The target was a bacterial protein of the gamma carbonic anhydrase family. Its site consisted mostly of loops, centered on a stretch near the N-terminus that offered exposed backbone, prolines and small nonpolar side chains beside a neighboring strand.

Target sequence: MTLEERLERFLGKEPQIAPSAYVALGATIVGDVFLGPNSSVWPGSILRADINTIRIGESTNIQDGSILHLADDCPTVLGDFVTVGHAAVVHACTVEDEVLIGMHATILDGAVIGKGSTIGAHTLVKAGMRVPPGSLVLGVPGRVVRQVTEEEMCANRVLAEKYVSVAAAHRTRFSSFESD

The binder was a nanobody (VHH) of 126 residues, with this starting sequence: EVQLVESGGGLVQAGDSLRLSCTASGRTEDAIYFAWFRQAPGKEREFVSVINWSGGITDYADSVRGRFSISADSAKNTVYLQMNSLKPEDTAVYYCAVNTKRRGGWLDREGVYDHWGQGTQVTVSS

This is the structural model for those sequences.
């Protein structure tokens, strides 16, 4: 596929957004992006699917100032109940369900983050890194330092669910400022 | 192209349940999302629910969340809307609509859907 064909196929598509999703004013969403039910995208976040796809699962939150992009041969796919902390960079990778990506973390091309894992704040997950399910990854470069506990894994899910509620509150307030 | 035929409408009492069907024919392989909309007399048509073929992605208008359930049987080319705890305000003509890859946007907007059924009447008496 040529660059011109990619731009027509991906940049030329409009995002598809589930009705229960919340997209804050000041977020940028371009191209072939799917936002699942109860997902949320917070101010200053950029989701740019101009040369490949971005898929955001149910109840996943993309916090303020985060940047999602991709590569020619590698889309960006986030599962359900994922939290992407403030100002994270999530690039051309797969993030499975119930993962927490700490603020300012960077996830590079071809990485796969296994279900329920936690990526610490400011952590660099190198290109191609395979993080097993339930891992705690810290540092620059990131390394698996231990398994997360059951409580930590549960906390990831609880945090994502909290953001569904917080986003609903924002949606209600936004609707209150609109005239019929 | 894709053609849609709704069925299962009727007259019921408040608190009753009813199941609507939407049968798709033609080039059904192009369908990505199916939605139900409804239009009460004198009102604008409004979103009710959306599903993809796998059934893994479902969403609902707030007014029906918890009472209505959307499902799909791709082997039968049919989408269902199970409506429980019906209220008089649910009285409307219910339309099935389908999205193909030609349209994007918020999945509760009519402009996203490029093929529509003729509608089936649901009347809920108090």
């Amino acid at each position: 596929m040529t660059l011109e064909e990619r731009l027509e196929r991906f940049l030329g598509k409009e995002p598809q957004i589930a009705p229960s999703a919340y997209v804050a004013l000041g977020a940028t969403i371009v191209g072939d992006v799917f936002l699942g039910p109860n997902s949320s995208v917070w101010p200053g976040s950029i989701l740019r699917a101009d040369i490949n796809t971005i898929r955001i699962g149910e109840s996943t939150n993309i916090q303020d100032g985060s940047i999602l992009h991709l590569a020619d041969d590698c889309p960006t796919v986030l599962g359900d109940f994922v939290t992407v902390g403030h100002a994270a960079v999530v690039h051309a990778c797969t993030v499975e369900d119930e993962v927490l990506i700490g603020m300012h973390a960077t996830i590079l091309d071809g990485a796969v983050i296994g279900k329920g894992s936690t990526i610490g704040a400011h952590t660099l997950v190198k290109a191609g890194m395979r993080v097993p399910p339930g891992s705690l990854v810290l540092g620059v470069p990131g390394r698996v330092v231990r398994q997360v506990t059951e409580e930590e894994m549960c906390a990831n899910r609880v945090l994502a669910e909290k953001y569904v509620s917080v986003a609903a509150a924002h949606r209600t307030r936004f609707s209150s400022f609109e005239s019929d | 192209e894709v053609q849609l035929v709704e069925s299962g409408g009727g007259l019921v009492q408040a608190g009753d349940s009813l199941r609507l069907s939407c049968t798709a024919s033609g080039r059904t392989e192009d369908a990505i999302y199916f939605a139900w909309f409804r239009q009460a007399p004198g009102k604008e048509r409004e979103f009710v629910s959306v599903i993809n073929w796998s059934g893994g992605i479902t969403d609902y208008a707030d007014s029906v969340r918890g009472r209505f359930s959307i499902s799909a049987d791709s082997a039968k080319n049919t989408v269902y809307l199970q409506m429980n705890s019906l209220k008089p305000e649910d009285t409307a003509v219910y339309y099935c609509a389908v999205n193909t890859k030609r349209r994007g946007g918020w999945l509760d907007r009519e402009g996203v859907y490029d093929h529509w059924g003729q509608g089936t009447q649901v009347t809920v008496s108090s």

All structures and binding effects described here were computed, not measured. Residues are numbered sequentially along each chain, not by an antibody scheme. Each round was compared with the reference, the best design up to that point.

Initially, binder G105 and L107 in CDR3 made backbone hydrogen bonds along the target loop, with binder W106 packed alongside. Binder F47, V50, D59, L107 and D108 surrounded target P19.

In round 1, W106→Y in CDR3 was computed to be unfavorable. The tryptophan had covered target I17, A21 and V23, whereas the tyrosine variant could not be placed reliably. A smaller ring bearing a hydroxyl probably matched this nonpolar patch less well.

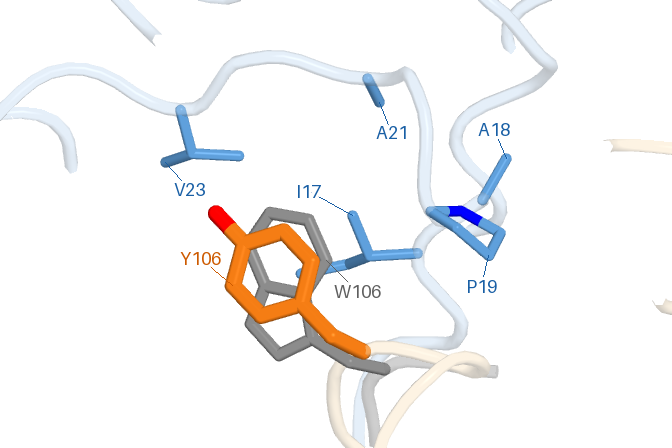
W106→Y near target I17, A21 and V23, with the old side chain gray, the new one orange and target residues blue. In every panel, a dashed line is a polar contact in that particular model; the text follows the consensus of the predictions, so the two can differ.

Round 2 tested D59→N in CDR2, and predicted binding was weaker. The aspartate had rested against target P19, S20 and P37 and hydrogen-bonded to both the backbone and side chain of S20. No dependable pose emerged with asparagine. Because the two are similar in size, the result suggested a need for the carboxylate's pair of acceptor oxygens.

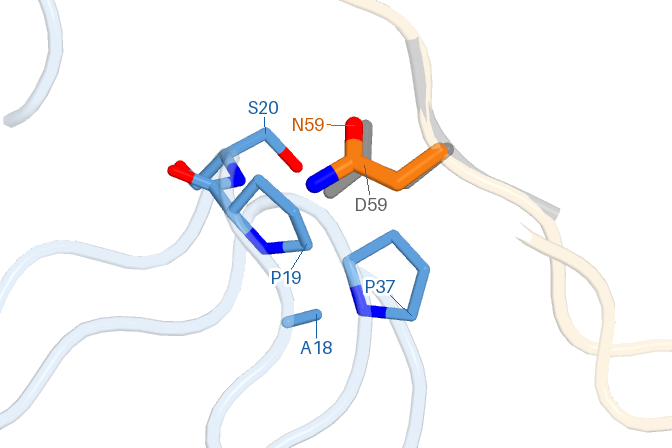
D59→N laid onto the earlier design's pose, beside target P19, S20 and P37.

Round 3 introduced Y33→F in CDR1, a large predicted gain. Tyrosine had only grazed target Q16 and F34, while phenylalanine packed against both; binder R102 also came into contact with target K13. Removing the hydroxyl may have let the ring settle without the cost of burying a polar group. This variant became the reference.

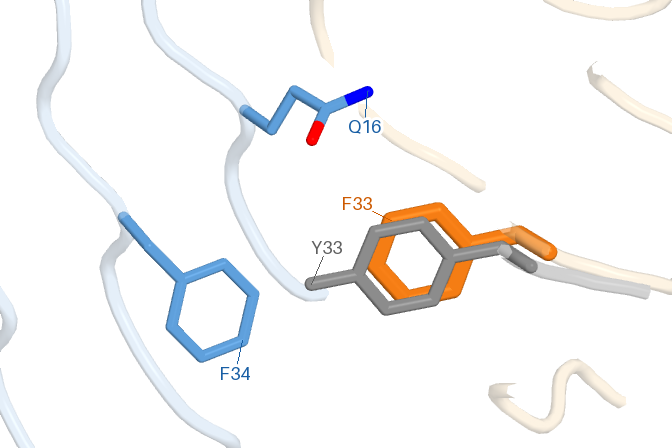
Y33→F with target Q16 and F34.

In round 4, the CDR3 pair N99→Q and R102→N was computed to be favorable. Glutamine, one methylene longer than asparagine, turned a marginal contact with target Q16 into a hydrogen bond. Replacing the arginine removed a positive charge close to target K13 and left binder N102 just brushing target Q16, against which binder L107 now also packed. Either the new bond or the relief of repulsion could have helped, and both substitutions were carried forward.

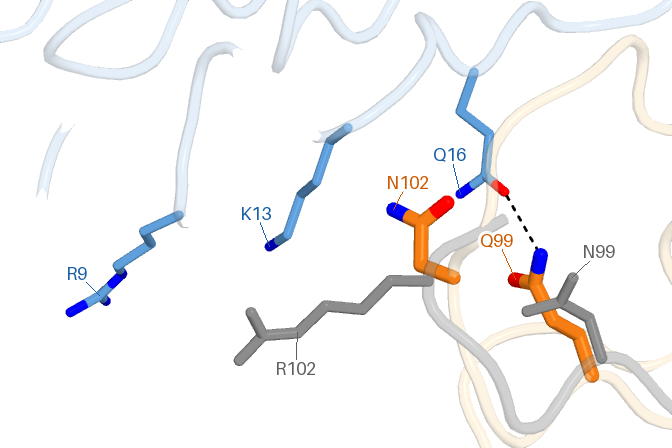
N99→Q and R102→N with target R9, K13 and Q16.

Predicted binding was much weaker in round 5, with L107→Q in CDR3. Leucine had lain against target Q16, I17 and P19 while its backbone bonded to I17. The variant had no reliable pose, suggesting that a polar amide could not replace this nonpolar packing.

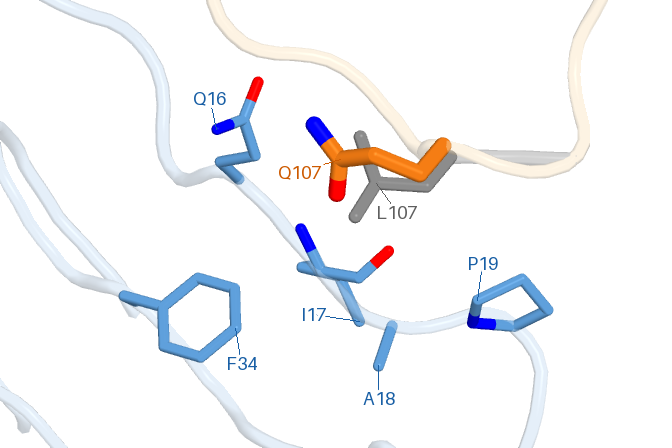
L107→Q laid onto the earlier design's pose, beside target Q16, I17 and P19.

Round 6 combined D59→S in CDR2 with N102→V in CDR3 and gave a large predicted loss. The complex could not be modelled with confidence. Serine probably could not reproduce the aspartate's bonds to target S20, whereas valine replaced a residue only lightly touching target Q16. The first substitution was the likelier cause, but neither was tested alone.

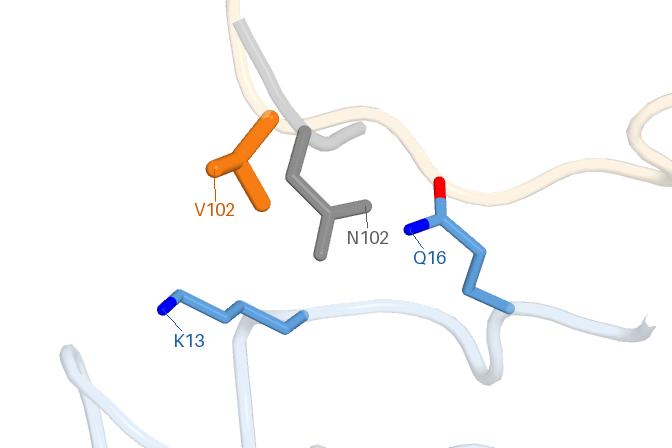
N102→V laid onto the earlier design's pose, beside target K13 and Q16.

With D108→F in CDR3, in round 7, predicted binding was stronger. Both side chains packed against target P19, so no new partner explained the gain. Aromatic faces commonly stack well on proline rings, and phenylalanine plausibly suited this surface better than a carboxylate. The substitution joined the reference.

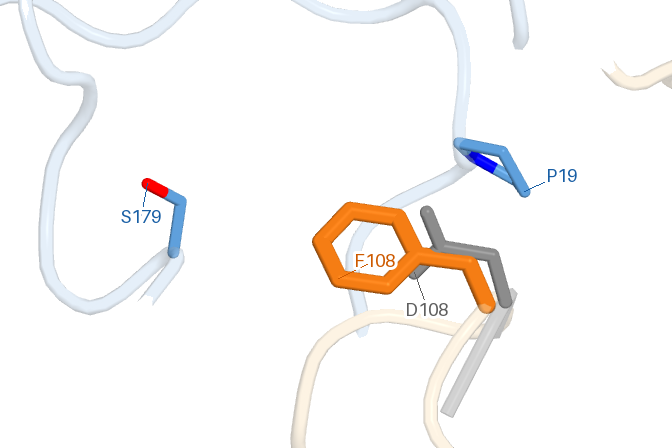
D108→F with target P19 and S179.

In round 8, L107→R was computed to be strongly unfavorable. Leucine's fit against target Q16, I17 and P19 gave way to an uncertain pose. Like glutamine, the long, charged arginine seemed too polar for a position so close to the paired backbones.

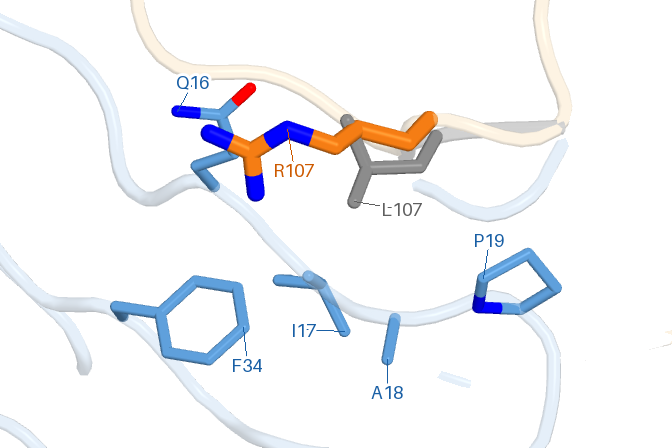
L107→R laid onto the earlier design's pose, beside target Q16, I17 and P19.

Round 9 paired I57→L in CDR2 with G104→I in CDR3, for a large predicted loss. Binder I57 had packed against target F34 and P37, and binder G104 had skimmed target E14, P15 and Q16. No convincing arrangement was found for the variant. Altered branching at position 57 or added bulk at the flexible glycine could have been responsible.

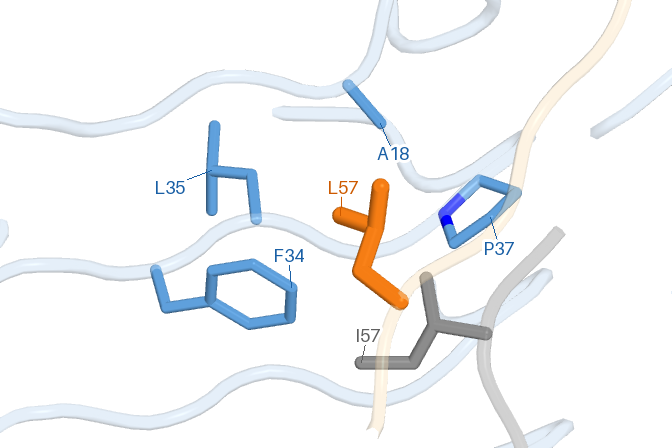
I57→L with target A18, F34, L35 and P37.

After N102→Y and G104→F in round 10, predicted binding was much weaker. Binder N102 hydrogen-bonded to target Q16 in the model of the current reference, but the variant's placement was unresolved. Two aromatic rings may have crowded this part of CDR3. As in round 9, the glycine's contribution could not be separated.

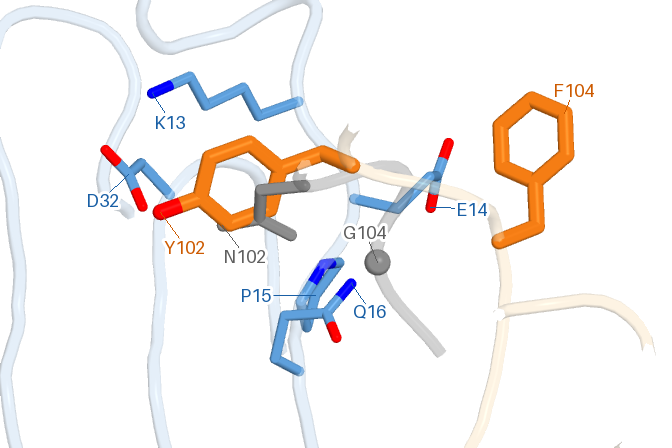
N102→Y and G104→F with target K13, E14, P15, Q16 and D32.

Round 11 tested F108→Y, a predicted loss. The ring still lay on target P19, but binder N102 lost its bond to target Q16. Binder W106, which in the reference also reached the target's C-terminal tail, lost its contact with S176 and its bond to the F177 backbone there. The added hydroxyl may therefore have shifted CDR3 as a whole.

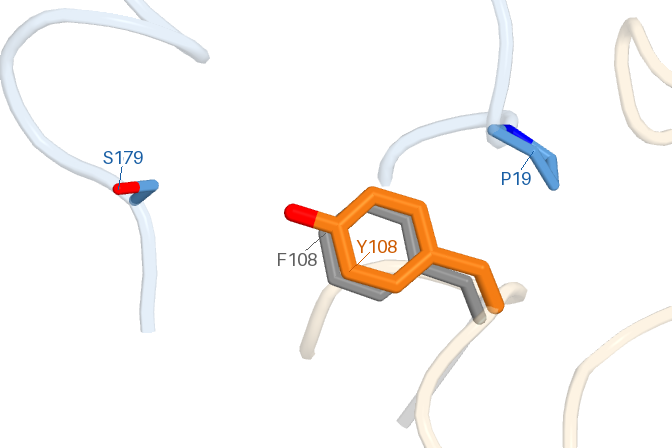
F108→Y with target P19 and S179.

In round 12, F33→R in CDR1 together with D59→E in CDR2 was computed to be highly unfavorable. No trustworthy pose remained. Arginine put a charge where a ring had packed against target Q16 and F34, while glutamate kept the acid but may have overreached target S20. Either could account for the result.

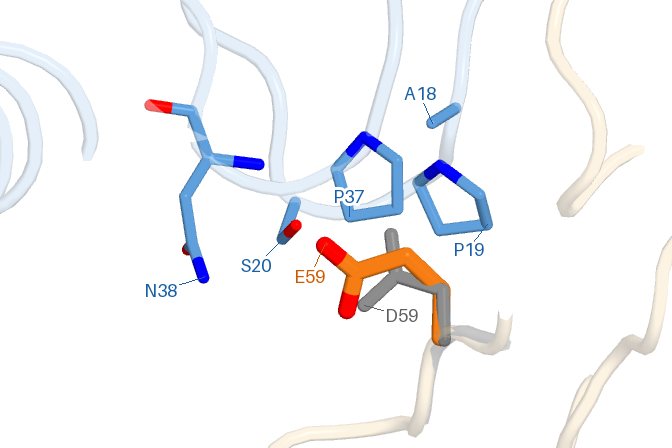
D59→E laid onto the earlier design's pose, beside target P19, S20 and P37.

Round 13 introduced D59→W alone, and the predicted loss was large. The variant could not be positioned reliably. Tryptophan lacks the acceptor oxygens that had engaged target S20 and was probably too bulky beside target P19 and P37.

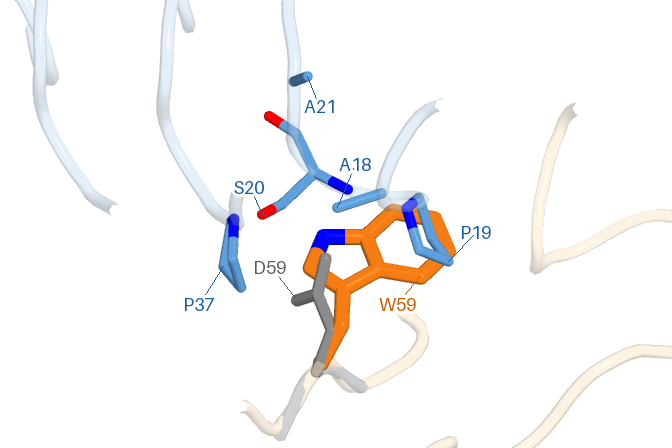
D59→W laid onto the earlier design's pose, beside target P19, S20 and P37.

With W106→L in round 14, predicted binding was far weaker. The reference tryptophan bridged target I17, A21 and V23 and the tail residues S176 and S179, with hydrogen bonds to the backbone of target F177 and E178. Leucine yielded no clear pose, suggesting that hydrophobicity was insufficient without the indole's breadth and hydrogen-bond donor.

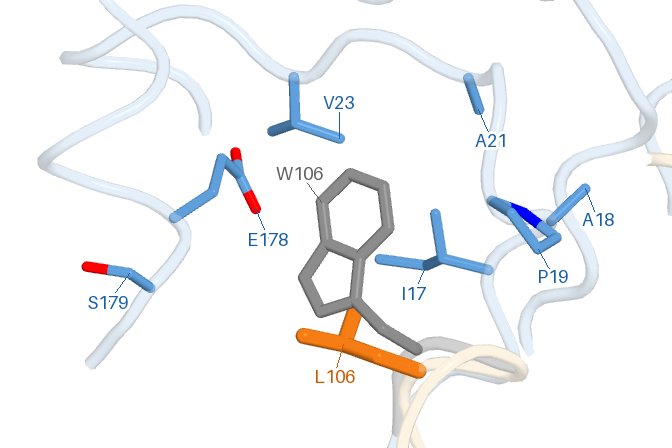
W106→L with target I17, A21, V23, E178 and S179.

Round 15 tested W106→Q, which was computed to be strongly unfavorable. Of the tryptophan's partners, glutamine retained only target I17. Binder F33 and L107 no longer packed against target Q16, and binder N102 exchanged its hydrogen bond to that residue for simple contact. Losing the large ring apparently loosened the neighboring interface too.

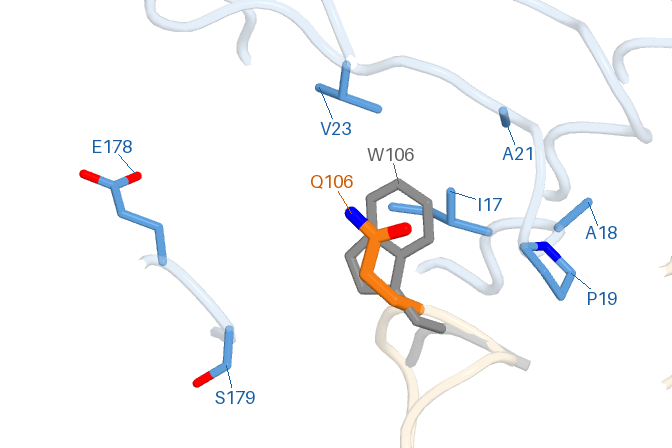
W106→Q with target I17, A21, V23, E178 and S179.

Round 16 combined F33→Y in CDR1 with G105→L in CDR3 and produced a large predicted loss. Leucine touched target E14, P15, F177 and S179, but of glycine's backbone bonds to target P15 and I17, only the latter survived. Binder N102 moved from target Q16 to K13 and E14, and binder L107 also lost contact with Q16. Tyrosine still packed against target Q16 and F34, yet it reversed the favorable substitution of round 3, so the loss could not be assigned to leucine alone.

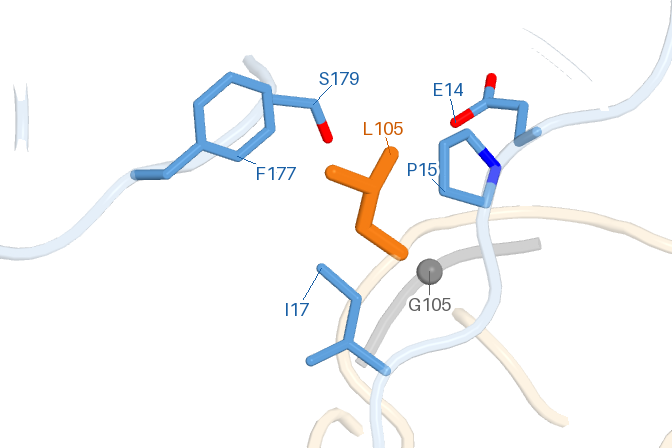
G105→L with target E14, P15, I17, F177 and S179.

The best design was the reference from round 7, carrying Y33→F, N99→Q, R102→N and D108→F. Its interface was modelled with confidence, and its predicted binding was much stronger than that of the starting design.

Final sequence: EVQLVESGGGLVQAGDSLRLSCTASGRTEDAIFFAWFRQAPGKEREFVSVINWSGGITDYADSVRGRFSISADSAKNTVYLQMNSLKPEDTAVYYCAVQTKNRGGWLFREGVYDHWGQGTQVTVSS

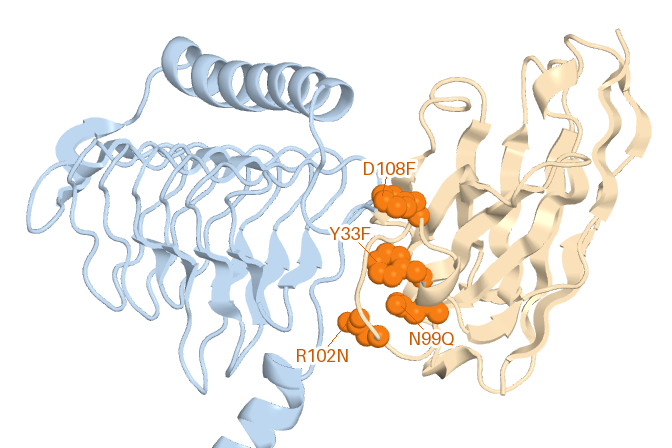
The final complex, with the target pale blue, the binder pale orange and side chains that differ from the start shown as orange spheres.

Overall, the predictions favored a binder that paired the backbone of G105 and L107 with target P15 and I17, with nonpolar packing around those bonds. They favored tryptophan at binder position 106 to span the target's I17, A21 and V23 patch and its tail, leucine at 107, and phenylalanine over tyrosine at 33 and 108. Binder F47, V50 and I57 completed the packing around target P19, F34 and P37. The preferred polar groups were aspartate at 59 for target S20 and, tested as a pair, amides at 99 and 102 for target Q16. The predictions argued against smaller residues at 106, polar ones at 107 and replacement of binder D59. Less certainly, since these were tested only in combinations, they also disfavored positive charge near target K13 and bulk at binder G104 or G105.